Designing a minibinder against bacterial dihydrofolate reductase

This site on bacterial dihydrofolate reductase poses a mixed chemical problem. Oily side chains sit among charged groups and exposed backbone, so a binder has to cover the nonpolar surface without stranding polar atoms that would otherwise meet water. All structures and binding effects here are computed, not measured.

The target sequence: MSDLPIAVIVAAADNGVIGRNNALPWDVPGDLAHFKRTTMGKPILMGRLTFESIGRPLPGRTNIVISRDPGYEAEGVRSVESLDDAIALAESIALIDGSDELMVIGGAQIYALALPRASRLYLTRVHAEPAGDAFLTGIDWGEWEEVARQENAEEDGTPAHTFLEYTRRKP

The starting binder, 80 residues long: MSKEEKLIKEFKKQLKKAAKSYKRYFKKENGRELNKREKKAFKEAYKEIEESHIKKKRYNVSPVFLPYFLDAIIEEKLKQ

In silico complex, binder last:
């Protein structure tokens, strides 16, 4: 039985903050380019609230939306009711597209569901310690091996940040 | 200020921040500012998001993806 790797992509500050008052507490323009490059051509998985905040499908990627409402439909997306259904759908899409992973893009509840099953992590680490009320949780860093890193210095009001890639260690 | 008015104010603030982030992204990726046609597409995309989200009351969700949404709409308008 073939398993498509599940990857999580997320930006978080050094103190784990991923948001404050429904906002990002930083401005990192390079993260947009990094997000596009990393996710393009791959199936992407998100919660209904994340999709509704975007408002339309992100182009060049099959958009999969998890919703507990079995009647939920939106133009240009594939709706599923569970993570297991999302994974099964992504595996069939990947056979057609040739993509090598399912990209989980959020929100917080979907990260929490996916992280125990994920084998890859694309983390933008923002080198700041902002105040926040939403946090990246559920990562035992001993289970993850850093496999790539790109450091970016502070520049023109953009805080220093690092693009990191991890794979899950085998016990 | 009502709860809804506070949410709309915060959404507009976040959309403005996303717009600034997009302009910085564009300059970094392309080595230049937006040209006339690109500025028009940008303004139209900004207005479309603002009006659409307020009308549909989608201002109480995370704005993390607003720069990505701006980028997608601008690209679509530039293809026209």
């Amino acid at each position: 039985m073939s398993d498509l790797p599940i990857a999580v992509i997320v930006a978080a500050a050094d103190n784990g903050v991923i948001g404050r008052n429904n906002a990002l507490p930083w401005d990192v323009p390079g993260d947009l380019a990094h997000f596009k490059r990393t996710t393009m051509g791959k199936p992407i998985l998100m919660g209904r609230l994340t999709f509704e905040s975007i408002g339309r499908p992100l182009p060049g990627r099959t958009n999969i939306v998890i919703s507990r409402d079995p009647g939920y439909e939106a133009e240009g997306v594939r709706s599923v009711e569970s993570l297991d259904d999302a994974i099964a759908l992504a595996e069939s899409i990947a056979l057609i597209d040739g993509s090598d992973e399912l990209m989980v893009i959020g929100g917080a509840q979907i990260y929490a569901l996916a992280l125990p099953r994920a084998s890859r992590l694309y983390l933008t680490r923002v080198h700041a310690e902002p105040a926040g009320d939403a946090f990246l949780t559920g990562i035992d860093w001993g289970e993850w091996e850093e496999v790539a890193r790109q450091e970016n210095a502070e520049e023109d009001g953009t805080p220093a940040h690092t693009f990191l890639e991890y794979t899950r260690r085998k016990p | 200020m009502s709860k809804e008015e506070k949410l709309i104010k915060e959404f507009k603030k976040q959309l403005k921040k996303a717009a600034k982030s997009y302009k910085r992204y564009f300059k970094k990726e392309n080595g230049r500012e937006l040209n006339k046609r690109e500025k028009k597409a940008f303004k139209e995309a900004y207005k479309e998001i603002e009006e659409s989200h307020i009308k549909k009351k989608r201002y109480n969700v995370s704005p993390v993806f607003l720069p990505y949404f701006l980028d997608a709409i601008i690209e679509e308008k530039l293809k026209q």

Each step edits the best design so far, called the reference, and is compared with it. Edited positions always belong to the binder.

Step 1 makes two edits: S to Y at position 62, a loop residue whose backbone hydrogen bonds to target S53, and P to T at position 67, which grazes target L32. Is predicted affinity enhanced?

Result: No, it is comparable, and the reference stays. Y62 keeps the backbone bond and reaches target N22 and A23, while T67 still only brushes L32. Binder F65 loses target F35, which may offset the gains.

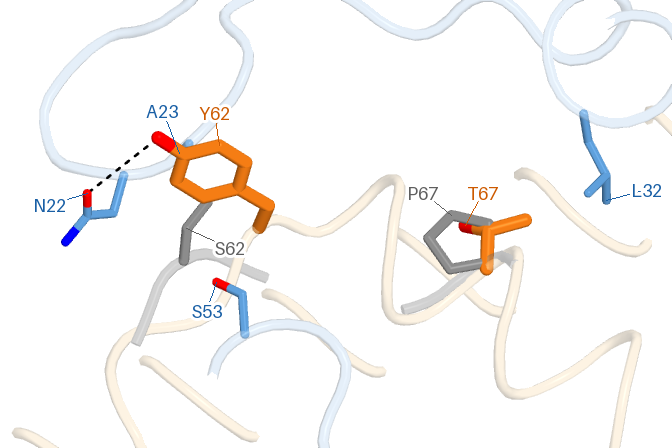
S to Y at position 62 and P to T at position 67 near target N22, A23, L32 and S53, with the old binder laid onto the new pose (old side chains gray, new orange, target blue). Dashes in these pictures mark polar contacts in a single prediction; a bond that most other predictions lack is treated as absent in the text.

Step 2 changes E to D at position 48, in helix 2, at the fringe of target R56. Is the variant a stronger or weaker binder?

Result: Neither, it is predicted to be on par, and is not kept. D48 forms a salt bridge with R56, but binder Y25 loses target P29.

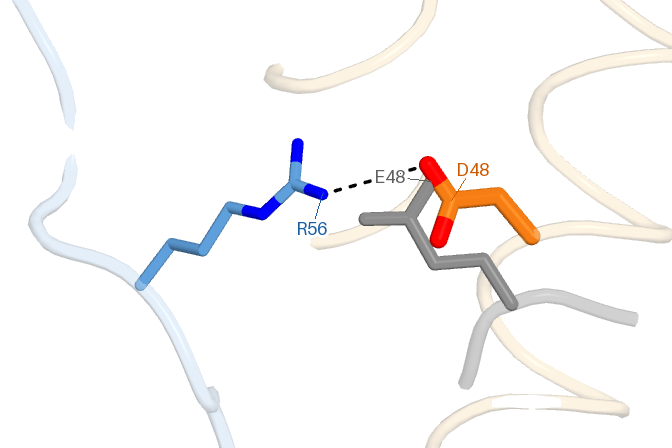
E to D at position 48, with target R56.

Step 3 edits helix 1: K to W at position 17, which skims target L24, and E to H at position 29, which rests on target A33. Does this push affinity up or down?

Result: Neither direction, the prediction suggests, so both are dropped. W17 lies against target L24 and D27, while H29 largely lets go of A33, possibly an even trade.

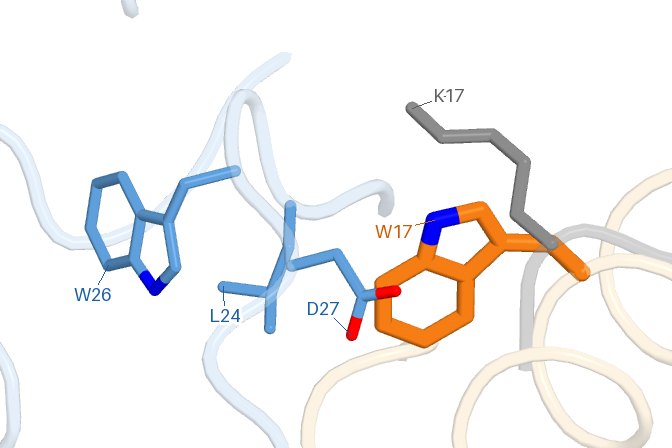
K to W at position 17, with target L24, W26 and D27.

Step 4 edits helix 3: L to Q at position 66, in faint contact with target S53, and E to Q at position 75, salt bridged to target K36. Might this variant bind more poorly?

Result: Yes, poorer binding is expected. Its placement on the target is too uncertain to read contacts from. Losing either the charge or a nonpolar helix residue could be responsible.

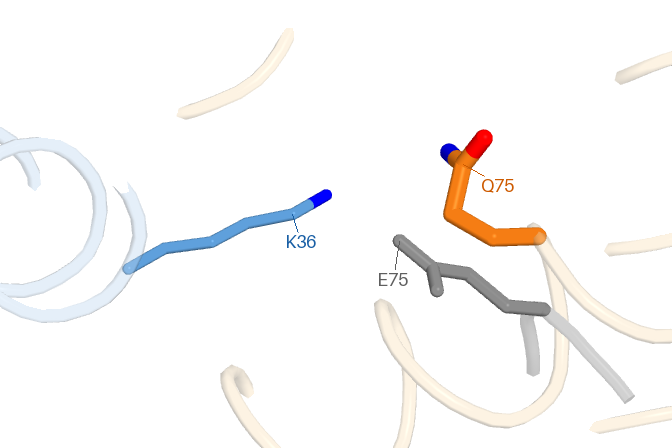
E to Q at position 75, with target K36.

Step 5 changes S to Y at position 52, a helix 2 residue with no consistent target contact. Does this reduce binding?

Result: No, predicted binding increases, and the variant becomes the reference. Y52 lies against target G55. Glycine leaves its backbone exposed, probably a good surface for a flat ring. Binder R58 also gains a salt bridge with target E52, and binder Q14 a hydrogen bond to the backbone of target L24.

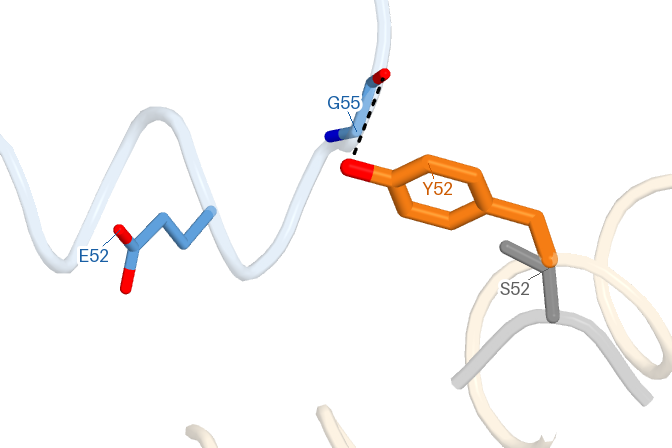
S to Y at position 52, with target E52 and G55.

Step 6 changes F to L at position 69, where the helix 3 ring covers target I54, G55 and R56. Is the variant predicted to bind more strongly?

Result: No, it appears to bind more weakly. L69 holds I54 and R56 but misses G55, suggesting that this stretch needs a broad side chain as well as an oily one.

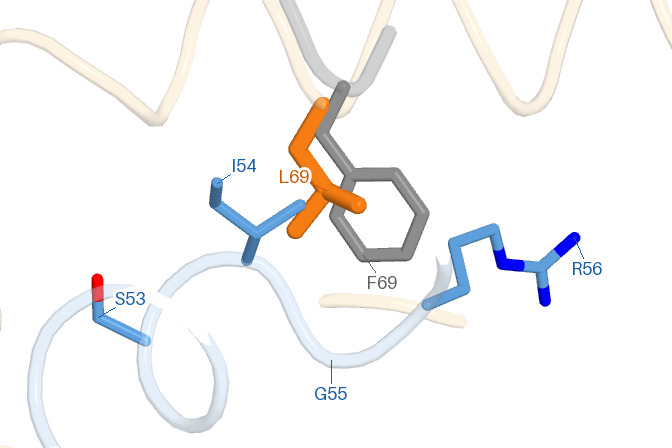
F to L at position 69, with target S53, I54, G55 and R56.

Step 7 changes K to N at position 56, in helix 2, which has no lasting hold on the target. Is affinity enhanced?

Result: No, it is predicted to be diminished. N56 finds no partner either, and binder Q14 and R58 lose contacts. The effect seems indirect, and its cause is unclear.

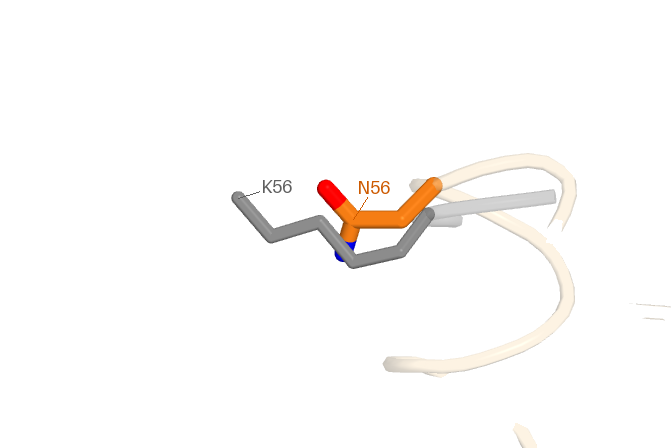
K to N at position 56, with no target residue close enough to draw.

Step 8 pairs S to Y at position 21, hydrogen bonded to target D27, with F to I at position 65, nestled against target T50, I54 and I105. Stronger or weaker?

Result: Weaker, as modelled, and the binder shifts. Y21 trades D27 for target P29, G30 and L32, while I65 retains only I54. Added bulk at one position or lost reach at the other could explain it.

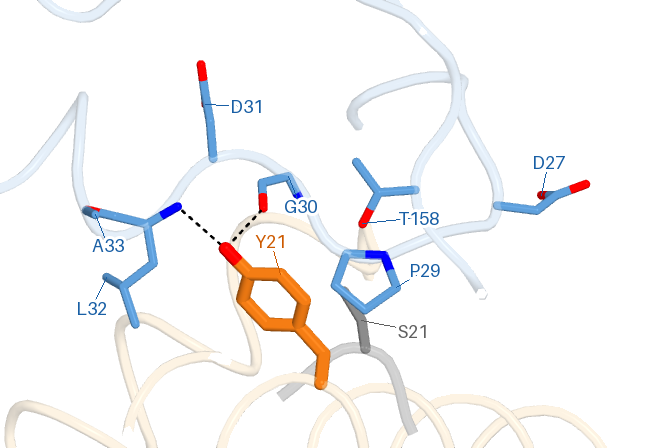
S to Y at position 21, with target D27, P29, G30, D31, L32, A33 and T158.

Step 9 combines S to T at position 21, that same partner of target D27, with D to I at position 71, which touches target L32 and salt bridges to target K36. Does affinity go up or down?

Result: Down, by prediction. T21 preserves its hydrogen bond and I71 still meets L32, but the salt bridge is gone. That loss is a plausible cause, though binder Q14 and H53 also give up bonds.

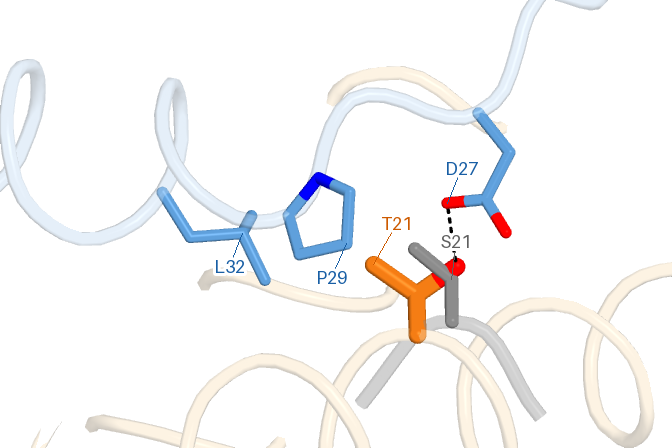
S to T at position 21, with target D27, P29 and L32.

Step 10 makes H to Q at position 53, which hydrogen bonds to the backbone of target S53, and L to S at position 66, which brushes that serine. Might binding be poorer?

Result: Yes, poorer binding is expected. Q53 bonds to the backbone of target E52 instead, S66 falls out of reach, and binder Y52 leaves target G55. Either edit may unsettle the fit around that ring.

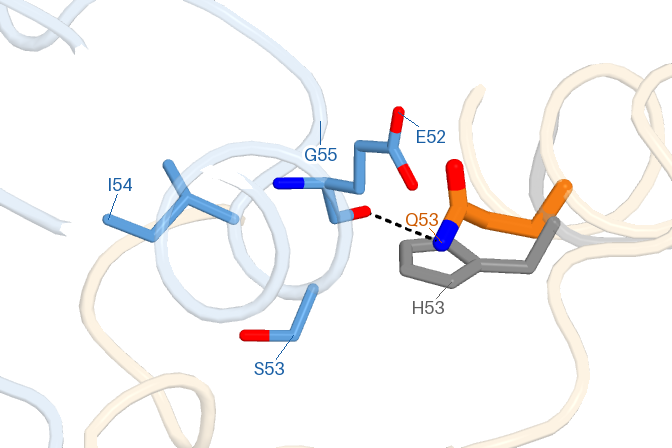
H to Q at position 53, with target E52, S53, I54 and G55.

Step 11 changes L to Q at position 7, early in helix 1 and just within reach of target N22. Does this reduce binding?

Result: Yes, the prediction says it does. Q7 makes no regular contact, and binder Q14 and R24 lose hydrogen bonds to target backbone. The leucine may help hold the binder's own helices in place.

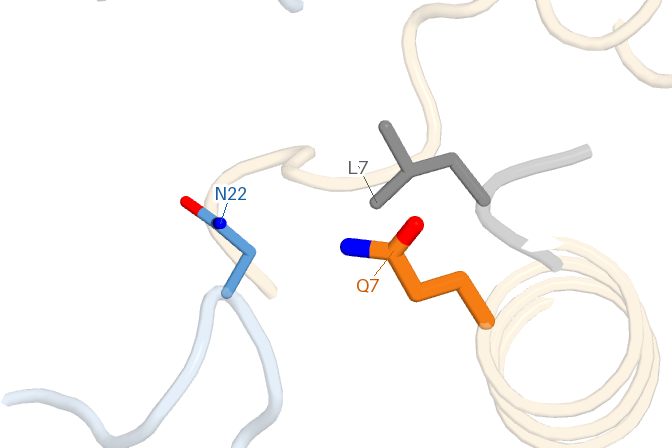
L to Q at position 7, with target N22.

Step 12 tries L to E at position 7, again beside target N22, with V to K at position 64, which lightly touches target I18, L24 and P25. Is stronger binding predicted?

Result: No, it appears weaker. K64 leans on L24 and hydrogen bonds to target Y111, while E7 has no partner. A polar residue at position 7 is again suspect, but so is a charge among nonpolar neighbours at 64.

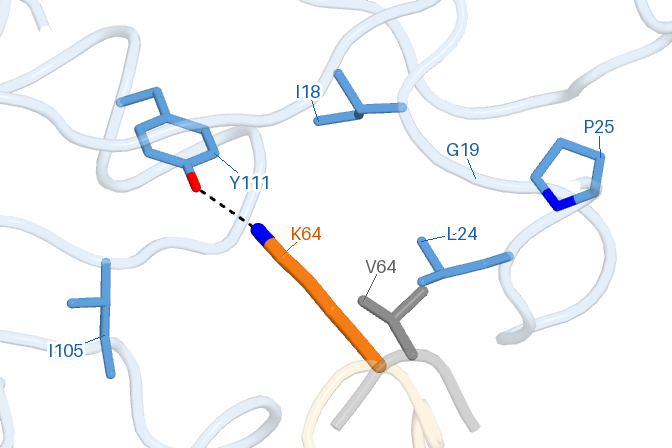
V to K at position 64, with target I18, G19, L24, P25, I105 and Y111.

Step 13 revisits E to D at position 48, where the current reference has a salt bridge to target R56. Is affinity enhanced?

Result: No, predicted affinity is diminished. D48 keeps the bridge, but the binder moves, and its Q14 and S21 lose their target hydrogen bonds. An edit that was neutral in step 2 now costs something, perhaps because the shorter acid fits less easily alongside binder Y52.

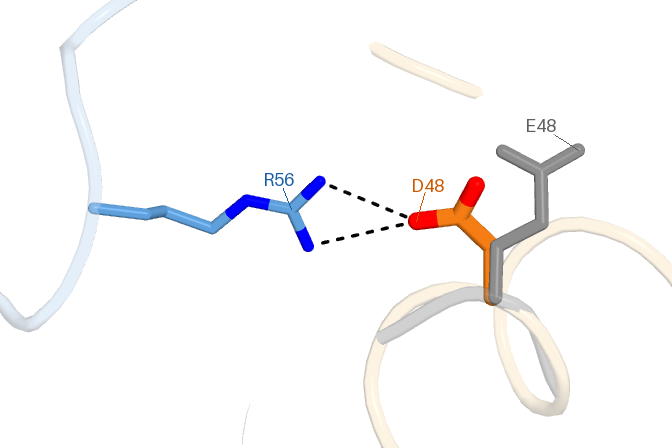
E to D at position 48, with target R56 and the old binder laid onto the new pose.

Step 14 edits helix 3: F to Y at position 65, against target T50, I54 and I105, and P to L at position 67, at the edge of target L32. Stronger or weaker?

Result: Far stronger, as predicted, and this becomes the reference. Y65 keeps T50 and I54 and exchanges I105 for target S53. L67 and binder Y22 both settle against L32, although binder Q14 loses its contacts and binder R24 its salt bridge to target D27. Leucine suits this oily spot and may steady the helix, while tyrosine adds a polar tip near polar residues. Their contributions cannot be separated.

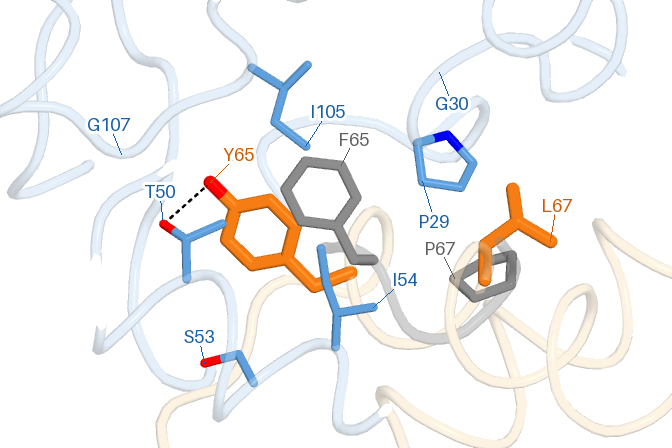
F to Y at position 65 and P to L at position 67, with target P29, G30, T50, S53, I54, I105 and G107.

Step 15 changes Y to V at position 25, in helix 1, where the tyrosine covers target L32 and A33 and hydrogen bonds to target K36. Up or down?

Result: Predicted affinity goes far down. V25 reaches only target P29, and binder H53 and V61 come away from target S53. Valine probably lacks the length and hydroxyl to serve both the oily patch and the lysine.

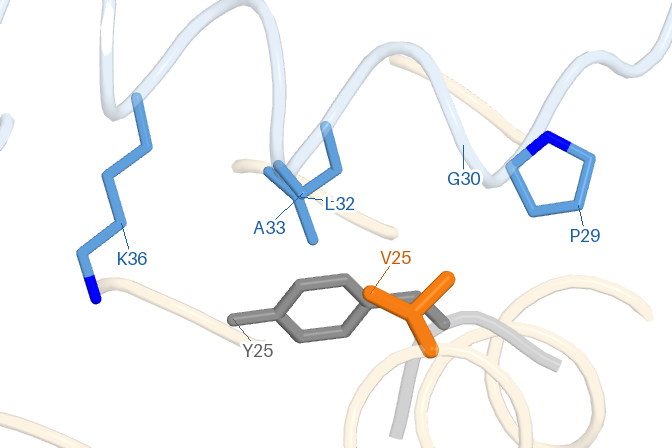
Y to V at position 25, with target P29, G30, L32, A33 and K36.

Step 16 makes F to T at position 69, spanning target I54 through R56, and E to D at position 76, salt bridged to R56. Might binding be poorer?

Result: Yes, that is the expectation. T69 hydrogen bonds to the I54 backbone but, like leucine, misses G55. Both D76 and binder E48 lose their bridges to R56, so the smaller side chains may each fall short.

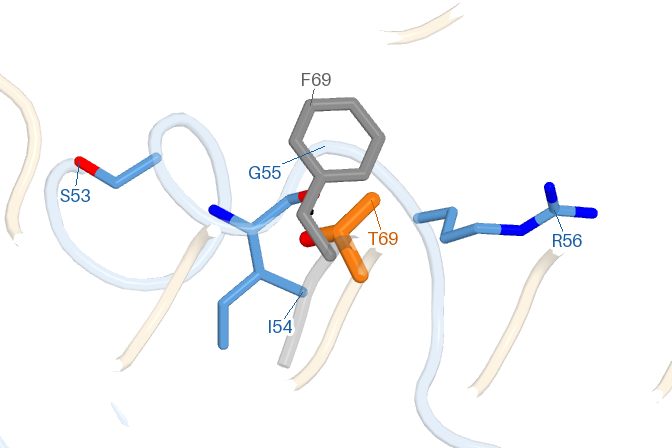
F to T at position 69, with target S53, I54, G55 and R56.

Step 17 changes R to I at position 58, a loop residue holding target E52 through a salt bridge, a backbone hydrogen bond and close packing. Does this reduce binding?

Result: No, predicted binding holds, and the reference stays. I58 keeps only the packing, suggesting that those polar bonds add little, perhaps because water competes for them.

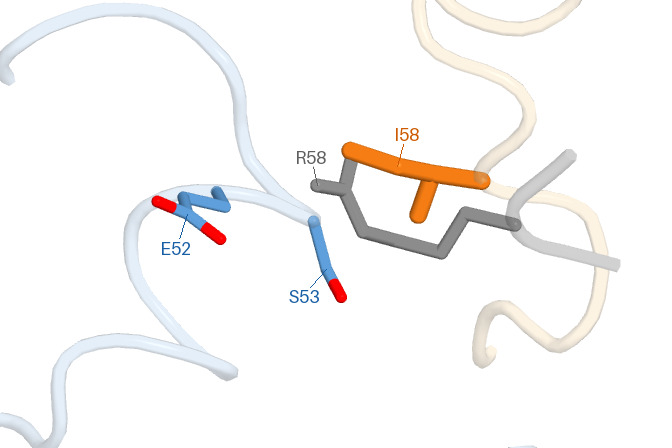
R to I at position 58, with target E52 and S53.

The best design comes from step 14 and carries S to Y at position 52, F to Y at position 65 and P to L at position 67. Its interface is modelled with confidence, and it is predicted to bind far better than the start.

The final sequence: MSKEEKLIKEFKKQLKKAAKSYKRYFKKENGRELNKREKKAFKEAYKEIEEYHIKKKRYNVSPVYLLYFLDAIIEEKLKQ

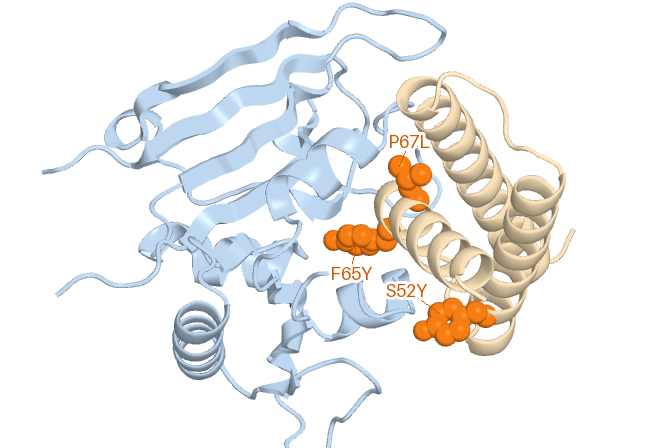
The final complex, with the target pale blue, the binder pale orange and the changed side chains as orange spheres.

The predictions favor broad side chains over two target patches. Around target L32 and A33, they favor binder Y25, which also reaches target K36, joined by binder Y22, L67 and Y68. Along target T50 to R56, they favor aromatic rings at binder positions 52, 65 and 69, with binder H53 bonding to the backbone. The support for Y65 and L67 applies to them as a pair.

Around these patches, the models favor acids facing the target's positive charges: binder D71 for K36, and binder E48 and E76 for R56, though only position 48 is tested alone. The charge at binder position 58 appears dispensable. The predictions argue against shrinking the rings at binder positions 25 and 69, shortening the acid at 48, or casually replacing binder L7 and K56, which seem to matter despite little or no direct contact.